Scientist: What stands out where this binder sits on Prp, the ribosomal-processing cysteine protease from Bacillota?

Colleague: A lone arginine. It is the only positively charged side chain in a site that is otherwise mostly greasy, with a few polar and acidic residues.

Scientist: Here are the two chains at the start.
Target, Prp: MIEGKIIKNEAKDIISISVMGHADSDEYGEDIICAAVSIYLTNTINTLTEIVEVEDFIEYEIGEGHFLLNVYYDNLDLEKKRETTLILESLKLALTSVEDSYGEYIKIVTEEVQ
Starting binder: SSSDDILEEFIINQAEGLNAINPELMKDFLLVHVNLLVALKAEEEGEDDEEDKEELREELREIVEEMMDDPDVSPREIVEALMDKVRS

Co-folded model of the target and the binder:
């Protein structure tokens, strides 16, 4: 089971995405889902760091069976914030789409900061 | 705009990676992003007419479906066609 958590602030900006767990390697379809999720997460980090160039405004950790991204919007210029927001909303759409089709293997929860 | 260009390249990179794994995953990914592309166009143009937005969604979905049927068409060509329609 892959479990993802998306946290939004009061302004509805995505401030954190975490993904935990592994698909069961004994099932063919689960291996493909893990590969797709890995592509989404890796391409998101590469785009934010190399193209949008907001590495100073994010913290991320990638390891076996876990991914964490935190985003800090304070002092981020408006153009880069718009670009970051579009990329993160695209990632959210990709993850929830996989959940909609493969809900036995992946669950995504979106929460708001209290 | 630079936001459009960055999103386009991001979608292309994802589509290319997914197509290498399973073209049906790429198709599902592109179809779900139709909604984001329509929302982006509506924001840039101030469009709030739901009938016009749904018409664009259907046009973009048709582009994905028709171009996926052609084995000579690359993921980049599909995404570029979607963006051309959005920008037109």
């Amino acid at each position: 089971m892959i479990e993802g958590k998306i946290i939004k602030n009061e302004a509805k900006d995505i401030i954190s995405i975490s993904v935990m767990g592994h698909a069961d390697s004994d099932e063919y379809g689960e291996d493909i889902i893990c590969a797709a999720v890995s592509i989404y997460l890796t391409n998101t980090i590469n785009t934010l760091t190399e193209i949008v160039e907001v590495e100073d405004f994010i913290e991320y950790e990638i390891g076996e069976g876990h991914f964490l991204l935190n985003v800090y919007y304070d002092n981020l210029d408006l153009e880069k914030k718009r670009e970051t927001t579009l990329i993160l909303e695209s990632l959210k759409l990709a993850l929830t789409s996989v959940e909609d089709s493969y809900g036995e293997y992946i669950k995504i929860v979106t929460e708001e900061v209290q | 705009s630079s936001s459009d260009d960055i999103l386009e390249e991001f979608i292309i990179n994802q589509a290319e990676g997914l197509n290498a794994i399973n073209p049906e995953l790429m198709k599902d990914f592109l179809l779900v992003h139709v909604n984001l592309l329509v929302a982006l166009k509506a924001e840039e143009e101030g469009e709030d007419d739901e009938e016009d937005k749904e018409e664009l969604r259907e046009e973009l979905r048709e582009i994905v479906e028709e171009m996926m049927d052609d084995p000579d068409v690359s993921p980049r060509e599909i995404v570029e066609a979607l963006m051309d329609k959005v920008r037109s």

Colleague: The arginine is the target's Arg82. The site is helical, in two stretches: Ile32 to Val52 and Glu79 to Ser97. The binder meets it with helix 1, from about Ser2 to Ile21, and helix 2, from Leu25 to Glu44. Glu43 and Glu44 of the binder both pair with Arg82. Every structure and every binding effect we discuss is computed, so however plausible it looks, it remains a prediction and not a measurement.

Scientist: The first step is Asp4Glu/Ile6Val/Val32Ile/Asn35Lys. What did the old residues do?

Colleague: Ile6, on helix 1, lies against the target's Ile51, Val52, Glu83 and Ile87. Val32, on helix 2, meets Ser97. Asp4 and Asn35 have no steady contact. The new design ranks higher and becomes the incumbent, carrying all four replacements. Val6 gives up Val52 but keeps its other neighbors, and Ile32 still meets Ser97. These contacts don't explain the gain, and nothing here says which replacement earns it.

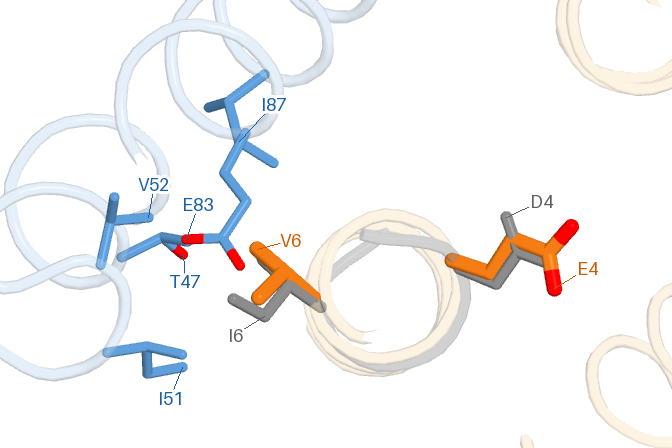
Close-up of the binder's Ile6Val and Asp4Glu, with old side chains gray, new ones orange, and the target's Thr47, Ile51, Val52, Glu83 and Ile87 blue. In every panel, a dashed line is a polar contact in that particular model; the text goes by what most predictions agree on, which may be fewer bonds.

Scientist: Next, Leu7Glu/Phe29Leu/Leu36Tyr. I see Leu7 lightly touching the target's Leu86, Ile87 and Ser90, Phe29 against Tyr40 and Ala94, and Leu36 against Ser90 and Leu93.

Colleague: Computed binding goes far down, and the incumbent stays. The model finds no placement it can trust, so there are no new contacts to read. One possible reason is that Glu7 brings a charge toward greasy Leu86 and Ile87, but the three replacements can't be separated.

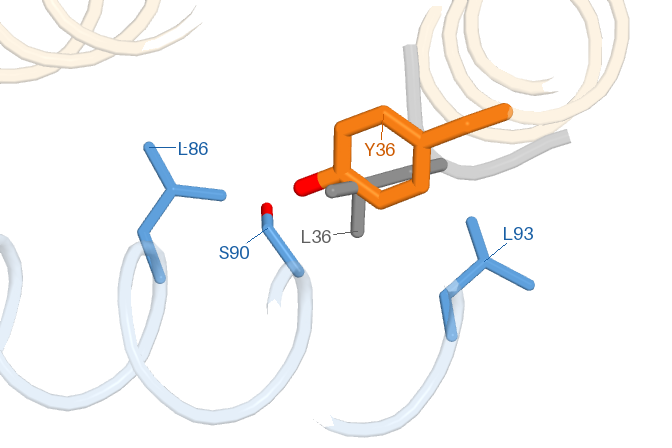
Close-up of the binder's Leu36Tyr near the target's Leu86, Ser90 and Leu93.

Scientist: Then Val6Trp/Phe10Thr/Gly17Ile/Ile32Gln, on both helices?

Colleague: Val6 touches the target's Ile51, Glu83 and Ile87. Phe10 lies among Asn43, Thr44, Thr47, Ile87 and Ser90, Gly17 grazes Ile39, and the binder's Ile32 meets Ser97. The result is far inferior by the score, so the incumbent holds. Again the docked position is unreliable. Trp is much bulkier than Val and may not fit at position 6, though any of the four could be responsible.

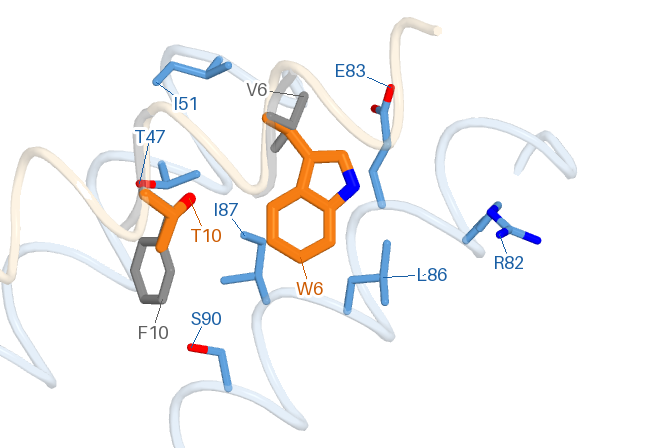
Close-up of the binder's Val6Trp and Phe10Thr, laid onto the earlier design's pose, with the target's Thr47, Ile51, Arg82, Glu83, Leu86, Ile87 and Ser90.

Scientist: What about Gln14Phe/Leu18Ala/Ile21Thr, all on helix 1? Gln14 hydrogen-bonds to the target's Asn43 and also touches Tyr40, Leu18 covers Ala36 and Tyr40, and Ile21 covers Ala35 and Ile39.

Colleague: This one is expected to be a much weaker binder, and it is dropped. No dependable arrangement comes out of the model. Ala18 and Thr21 offer less greasy surface to that part of the target, which may be the trouble, but Phe14 is equally open to suspicion.

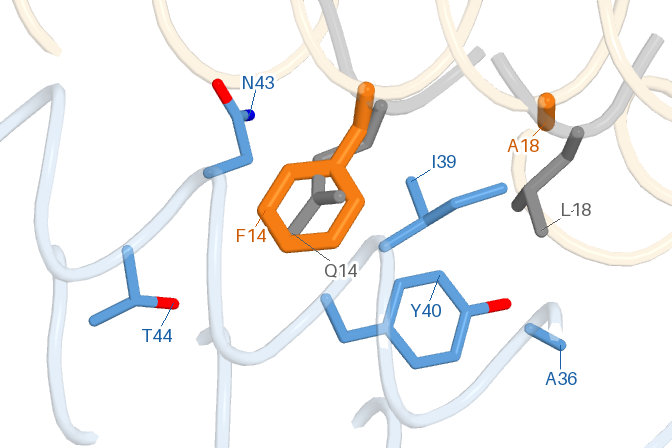
Close-up of the binder's Gln14Phe and Leu18Ala beside the target's Ala36, Ile39, Tyr40, Asn43 and Thr44.

Scientist: Now a single replacement, Glu44Gln, at the arginine. The old side chain forms a salt bridge with Arg82.

Colleague: It is predicted to impair binding severely, so Glu44 stays. Gln44 has no steady contact with the target. Since nothing else changes, the likely reason is the lost negative charge: Gln is similar in size but can't form a salt bridge with Arg82.

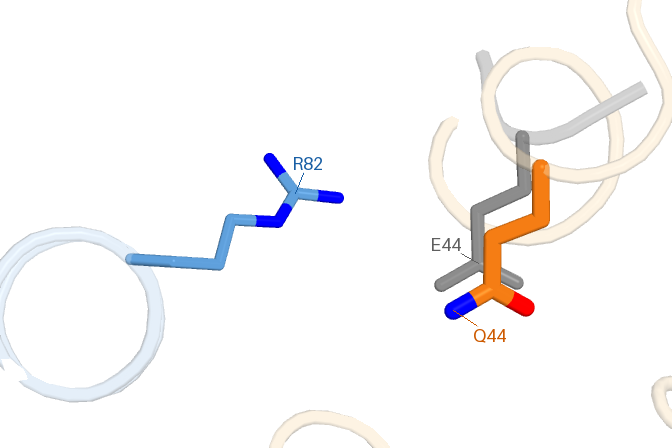
Close-up of the binder's Glu44Gln near the target's Arg82.

Scientist: Back on helix 1, the step is Leu7Tyr/Phe10Val/Gln14Lys/Gly17Lys.

Colleague: The old contacts are the ones we have met: Leu7 lightly on Leu86, Ile87 and Ser90; Phe10 among Asn43, Thr44, Thr47, Ile87 and Ser90; Gln14 on Tyr40 and Asn43; Gly17 just reaching Ile39. The new design ranks far lower and is set aside, with no clear seat on the target. Lys17 would put a long, charged side chain near greasy Ile39, a plausible but unproven cause among four.

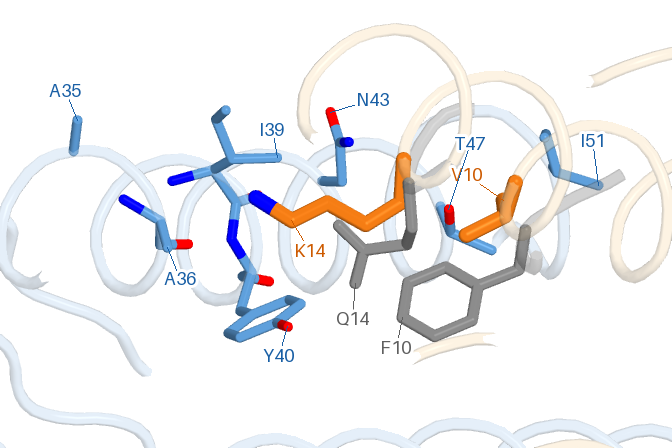
Close-up of the binder's Phe10Val and Gln14Lys, laid onto the earlier design's pose, with the target's Ala35, Ala36, Ile39, Tyr40, Asn43, Thr47 and Ile51.

Scientist: Val6Ala comes alone. Val6 rests on the target's Ile51, Glu83 and Ile87. What happens?

Colleague: Computed binding goes down, plainly but not drastically, and the incumbent keeps Val6. Ala6 makes only faint contact with Thr47, Ile51 and Ile87, and loses Glu83. The smaller side chain probably leaves the spot underfilled.

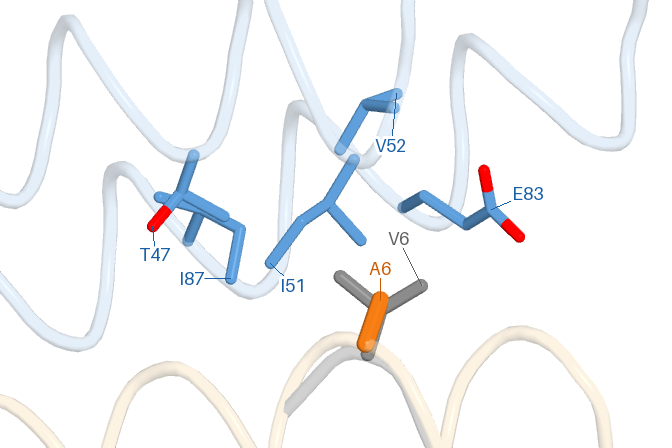
Close-up of the binder's Val6Ala with the target's Thr47, Ile51, Val52, Glu83 and Ile87.

Scientist: And Phe10Thr/Leu18Ile/Ile21Arg/His33Ala? His33, on helix 2, hydrogen-bonds to the target's Ser90. Phe10 sits near Asn43, Thr44, Thr47, Ile87 and Ser90, Leu18 on Ala36 and Tyr40, and Ile21 on Ala35 and Ile39.

Colleague: By the score it is inferior by a wide margin, so none of the four is kept. The model can't place it with any certainty. Arg21 would set a positive charge against Ala35 and Ile39, which is a fair suspect, but the group doesn't isolate it.

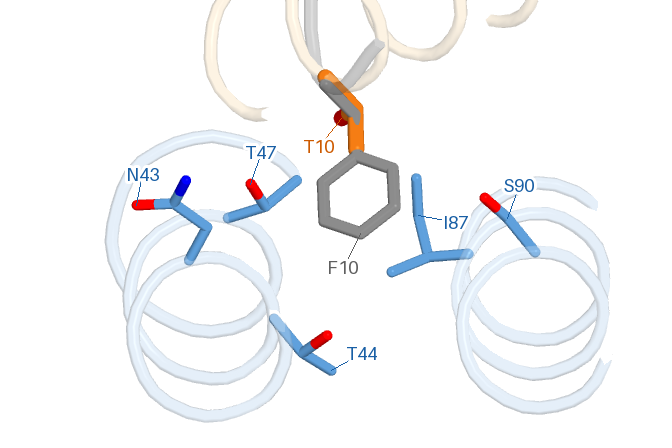
Close-up of the binder's Phe10Thr, laid onto the earlier design's pose, with the target's Asn43, Thr44, Thr47, Ile87 and Ser90.

Scientist: Helix 2 gets Phe29Ala/Leu36Lys/Glu44Asp. The old residues touch Tyr40 and Ala94, Ser90 and Leu93, and Arg82, in that order.

Colleague: This is expected to be a far weaker binder, and the incumbent is unchanged. Here the new contacts can be read. Ala29 only brushes Tyr40, Lys36 has weak contact with Leu86, Glu89, Ser90 and Leu93, and Asp44 has no steady partner. On helix 1, Phe10's backbone gains a hydrogen bond to Asn43 and Leu18 reaches Ile39, while Phe10 loses Ser90 and Gln14 loses Asn43. Weaker contact at all three replaced positions fits the drop, without showing which matters most.

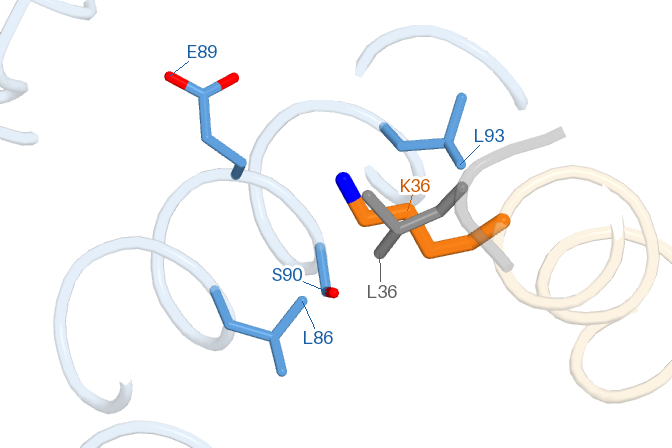
Close-up of the binder's Leu36Lys near the target's Leu86, Glu89, Ser90 and Leu93.

Scientist: How about Ser3Gln/Leu18Phe/Leu36Phe?

Colleague: Ser3, near the start of helix 1, touches and hydrogen-bonds to the target's Arg82. Leu18 lies on Ala36 and Tyr40, and Leu36 on Ser90 and Leu93. With the replacements, the design ranks far below the incumbent, which survives, and its position on the target is unresolved. The two Phe rings are larger than the Leu side chains they replace and may be too big, but Gln3 can't be excluded.

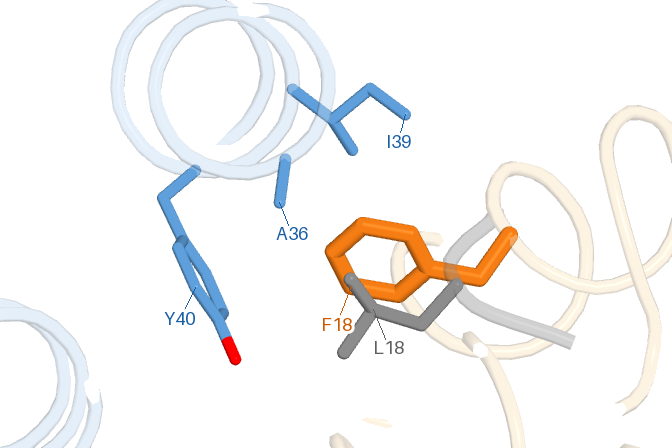
Close-up of the binder's Leu18Phe with the target's Ala36, Ile39 and Tyr40.

Scientist: Ser3Asn/Leu25Trp/Ile32Glu/Glu44Ala is next. Ser3 and Glu44 both engage Arg82, the binder's Leu25 covers the target's Ile32, and the binder's own Ile32 meets Ser97.

Colleague: It is predicted to impair binding badly, and all four are discarded. No believable complex emerges. Ala44 has no charge to offer Arg82, which agrees with the Glu44Gln result, though the other three may contribute.

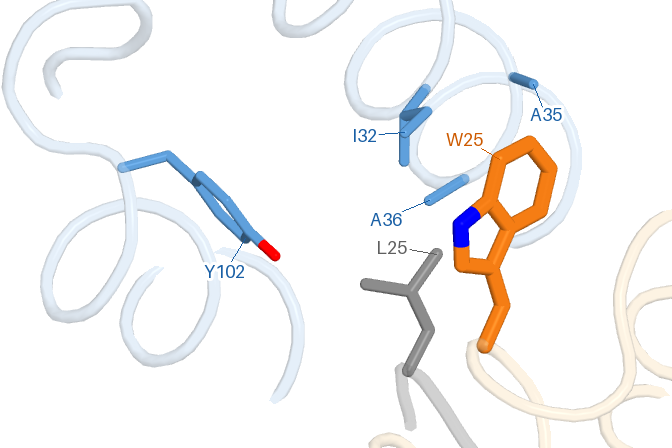
Close-up of the binder's Leu25Trp with the target's Ile32, Ala35, Ala36 and Tyr102.

Scientist: Phe10Asn, by itself. This Phe has wide contact: Asn43, Thr44, Thr47, Ile87 and Ser90.

Colleague: The replacement is superior by the score, and Asn10 enters the incumbent. It touches fewer residues, only Thr47 and Ile87, but it hydrogen-bonds to Thr47. A polar side chain probably suits the polar residues here better than a greasy ring does.

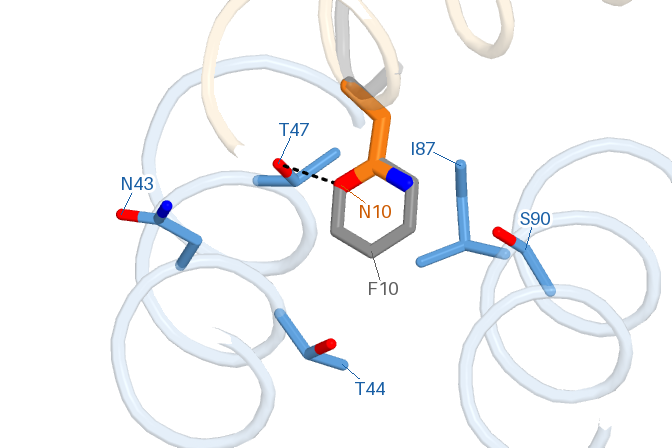
Close-up of the binder's Phe10Asn with the target's Asn43, Thr44, Thr47, Ile87 and Ser90.

Scientist: From there, Ser2Phe/Val6Ile/Asn10Val/Asn13Ser. What is at stake?

Colleague: Ser2 hydrogen-bonds to the target's Glu79 and Glu83, Val6 covers Ile51, Glu83 and Ile87, Asn10 holds Thr47 and touches Ile87, and Asn13 hydrogen-bonds to Asn43 through its backbone. Computed binding falls a long way, so the incumbent remains, and the model offers no solid placement. Phe2 and Val10 have side chains that can't hydrogen-bond, a likely but unisolated cause.

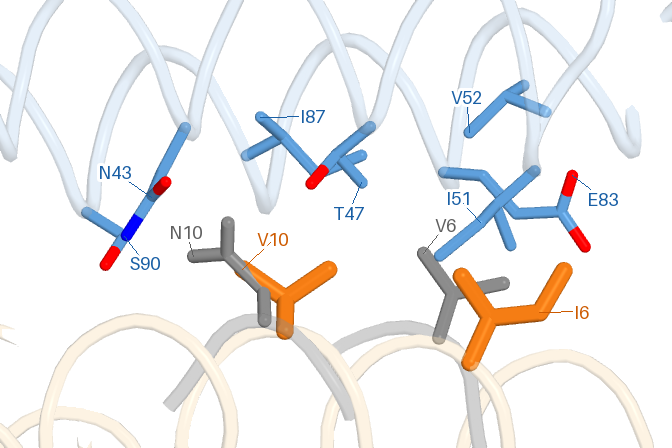
Close-up of the binder's Val6Ile and Asn10Val with the target's Asn43, Thr47, Ile51, Val52, Glu83, Ile87 and Ser90.

Scientist: Then Ser3Leu/Gln14Ala/Phe29Tyr. In the incumbent, Ser3 has only slight contact with Arg82, Glu83 and Leu86, Gln14 touches Tyr40 and Asn43, and Phe29 touches Tyr40 and Ala94.

Colleague: This is expected to be a stronger binder, and all three are carried forward. Leu3 now lies firmly against Arg82, Glu83 and Leu86. Ala14 keeps slight contact with Ile39 and Asn43, Tyr29 holds both old neighbors, and Leu18 also reaches Ile39. The larger, greasier Leu3 may help most, but the three weren't tested apart.

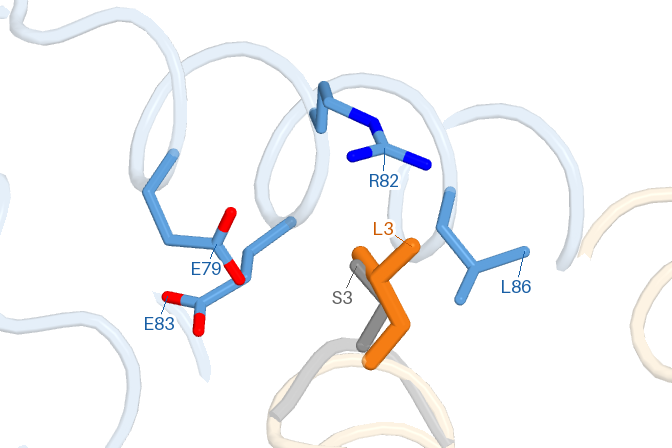
Close-up of the binder's Ser3Leu with the target's Glu79, Arg82, Glu83 and Leu86.

Scientist: Ile21Met alone, over Ala35 and Ile39?

Colleague: It scores about level with the incumbent, which keeps Ile21. Met21 touches Ala35 and Ala36 instead. Both side chains are greasy and similar in size, which probably explains the tie.

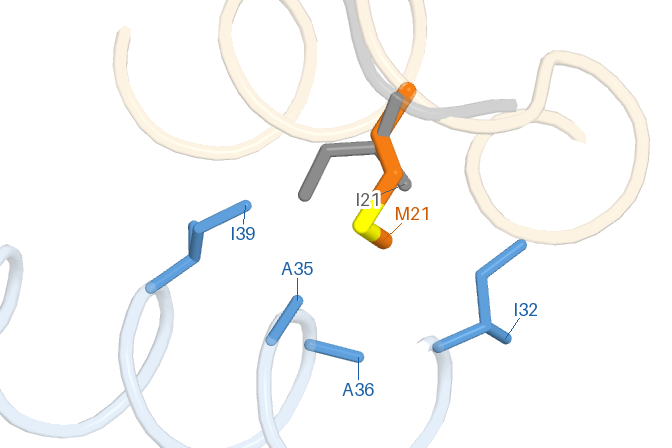
Close-up of the binder's Ile21Met with the target's Ile32, Ala35, Ala36 and Ile39.

Scientist: The next step is Glu9Asp/Asn10Leu/Ala14Val/Leu25Pro.

Colleague: Glu9 touches Ile51, Ala14 lightly meets Ile39 and Asn43, and Leu25 covers the target's Ile32. Asn10 now hydrogen-bonds to Asn43, Thr47 and Ser90, adds a backbone bond to Asn43, and touches Thr47 and Ile87. The new design ranks far lower and is rejected. The binder docks differently: Leu10 meets Tyr40, Ser90 and Ala94, Val14 skims Leu86, Ile87 and Ser90, Pro25 lands on Ile51, and Asp9 has no steady contact. Leu10 can't replace Asn10's side-chain hydrogen bonds, which may be part of the reason.

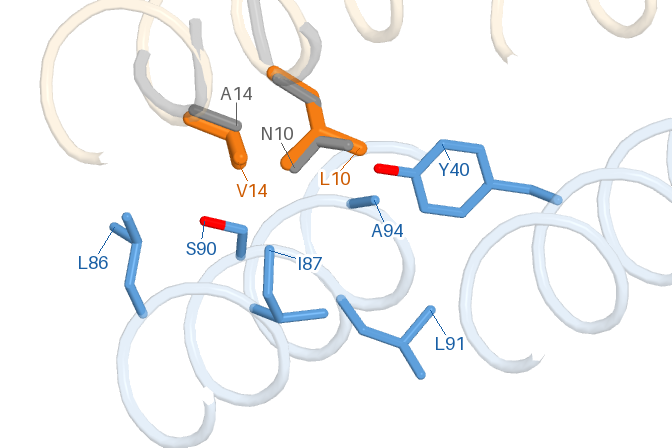
Close-up of the binder's Asn10Leu and Ala14Val, with the old binder laid onto the new pose and the target's Tyr40, Leu86, Ile87, Ser90, Leu91 and Ala94.

Scientist: And Ser2Asn/Gly17Ile/Ile32Trp? Ser2 bonds to Glu79 and Glu83, Gly17 is close to Ile39, and the binder's Ile32 covers Leu93 and Ser97.

Colleague: A much weaker binder is expected, and the incumbent stands. Its placement is too uncertain to read. Trp32 is far larger than Ile and may not fit beside Leu93 and Ser97, though the other two replacements remain possible causes.

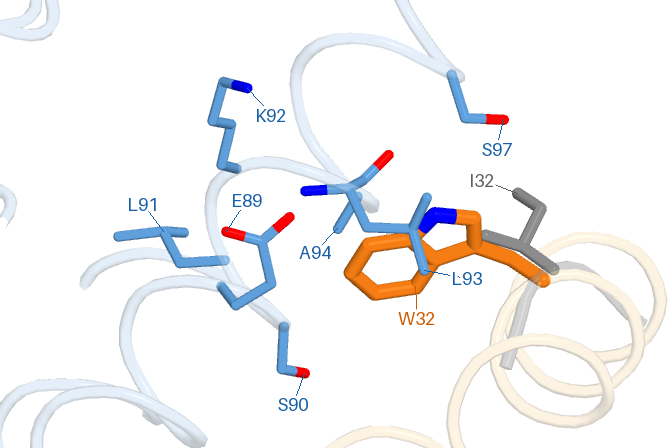
Close-up of the binder's Ile32Trp, laid onto the earlier design's pose, with the target's Glu89, Ser90, Leu91, Lys92, Leu93, Ala94 and Ser97.

Scientist: Asn10Asp/Ala14Leu/Ile21Met: how does that do against Asn10's hydrogen bonds, Ala14's slight touch on Ile39 and Asn43, and Ile21 on Ala35 and Ile39?

Colleague: It is far inferior by the score, so the incumbent is kept. Yet the contacts look healthy. Asp10 still bonds to Asn43 and Thr47, losing Ser90 and the backbone bond. Leu14 touches Ile39, Tyr40 and Asn43, Met21 keeps both neighbors, and His33 bonds to Ser90's backbone and touches Leu93 and Ala94. Contacts alone don't account for so large a drop. Asp10's added negative charge is one suspect.

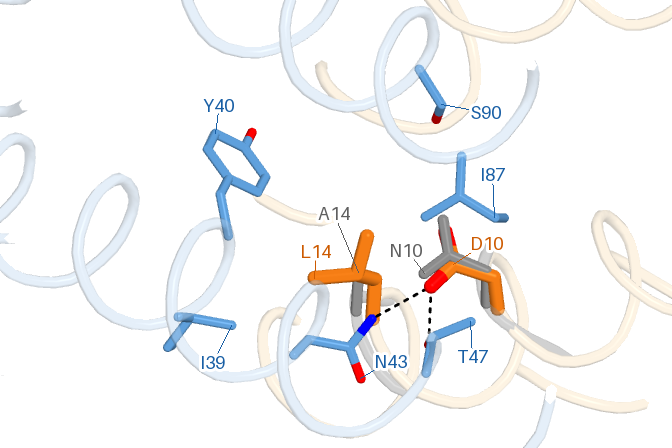
Close-up of the binder's Asn10Asp and Ala14Leu with the target's Ile39, Tyr40, Asn43, Thr47, Ile87 and Ser90.

Scientist: Which design is the overall best, then?

Colleague: The one from the Ser3Leu/Gln14Ala/Phe29Tyr step. It also carries Asp4Glu, Ile6Val, Phe10Asn, Val32Ile and Asn35Lys, and it ranks far higher than the start.
Best design: SSLEDVLEENIINAAEGLNAINPELMKDYLLIHVKLLVALKAEEEGEDDEEDKEELREELREIVEEMMDDPDVSPREIVEALMDKVRS

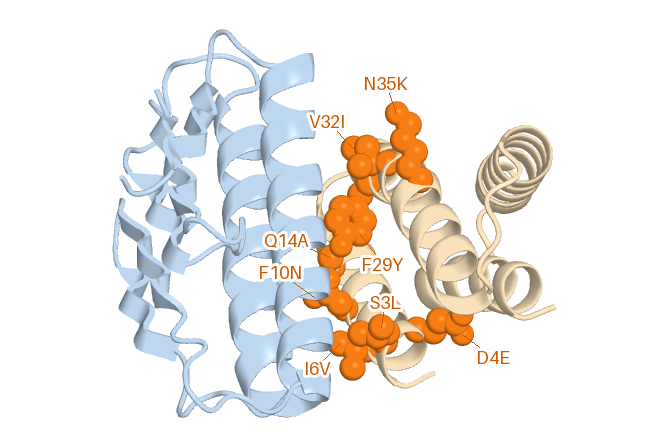
The whole final complex, with the target pale blue, the binder pale orange, and the side chains that differ from the start shown as orange spheres.

Scientist: What does this target want from a binder?

Colleague: On helix 1, the predictions favor a polar, uncharged Asn at position 10, facing Asn43, Thr47 and Ser90. It beats Phe on its own, while Thr, Val, Leu and Asp appear only in groups that fall. Position 6 wants a mid-sized greasy side chain such as Val against Ile51 and Ile87: Ala alone is worse, and Trp fails in company. Leu3 suits Arg82 and Leu86, and Ser2 bonds to the two acids, Glu79 and Glu83.

Scientist: And the greasy stretch?

Colleague: Keep Leu18, Ile21 and Leu25 over Ala35, Ala36, Ile39 and the target's Ile32. Met is tolerated at 21, while Thr and Arg there belong to failing groups. On helix 2, favor an aromatic at 29 for Tyr40 and Ala94, Ile at 32 for Leu93 and Ser97, and Leu at 36 for Leu86 and Ser90. His33 adds a hydrogen bond to Ser90.

Scientist: What should be avoided?

Colleague: Removing the charge at Glu44, first of all. Gln alone costs a great deal in the model, although that was before Leu3 arrived, and the best design's predicted contacts no longer include the pairing with Arg82. With less certainty, because the evidence comes from groups, avoid charges facing the greasy stretch, Trp at 6, 25 or 32, and anything larger than Gly at 17.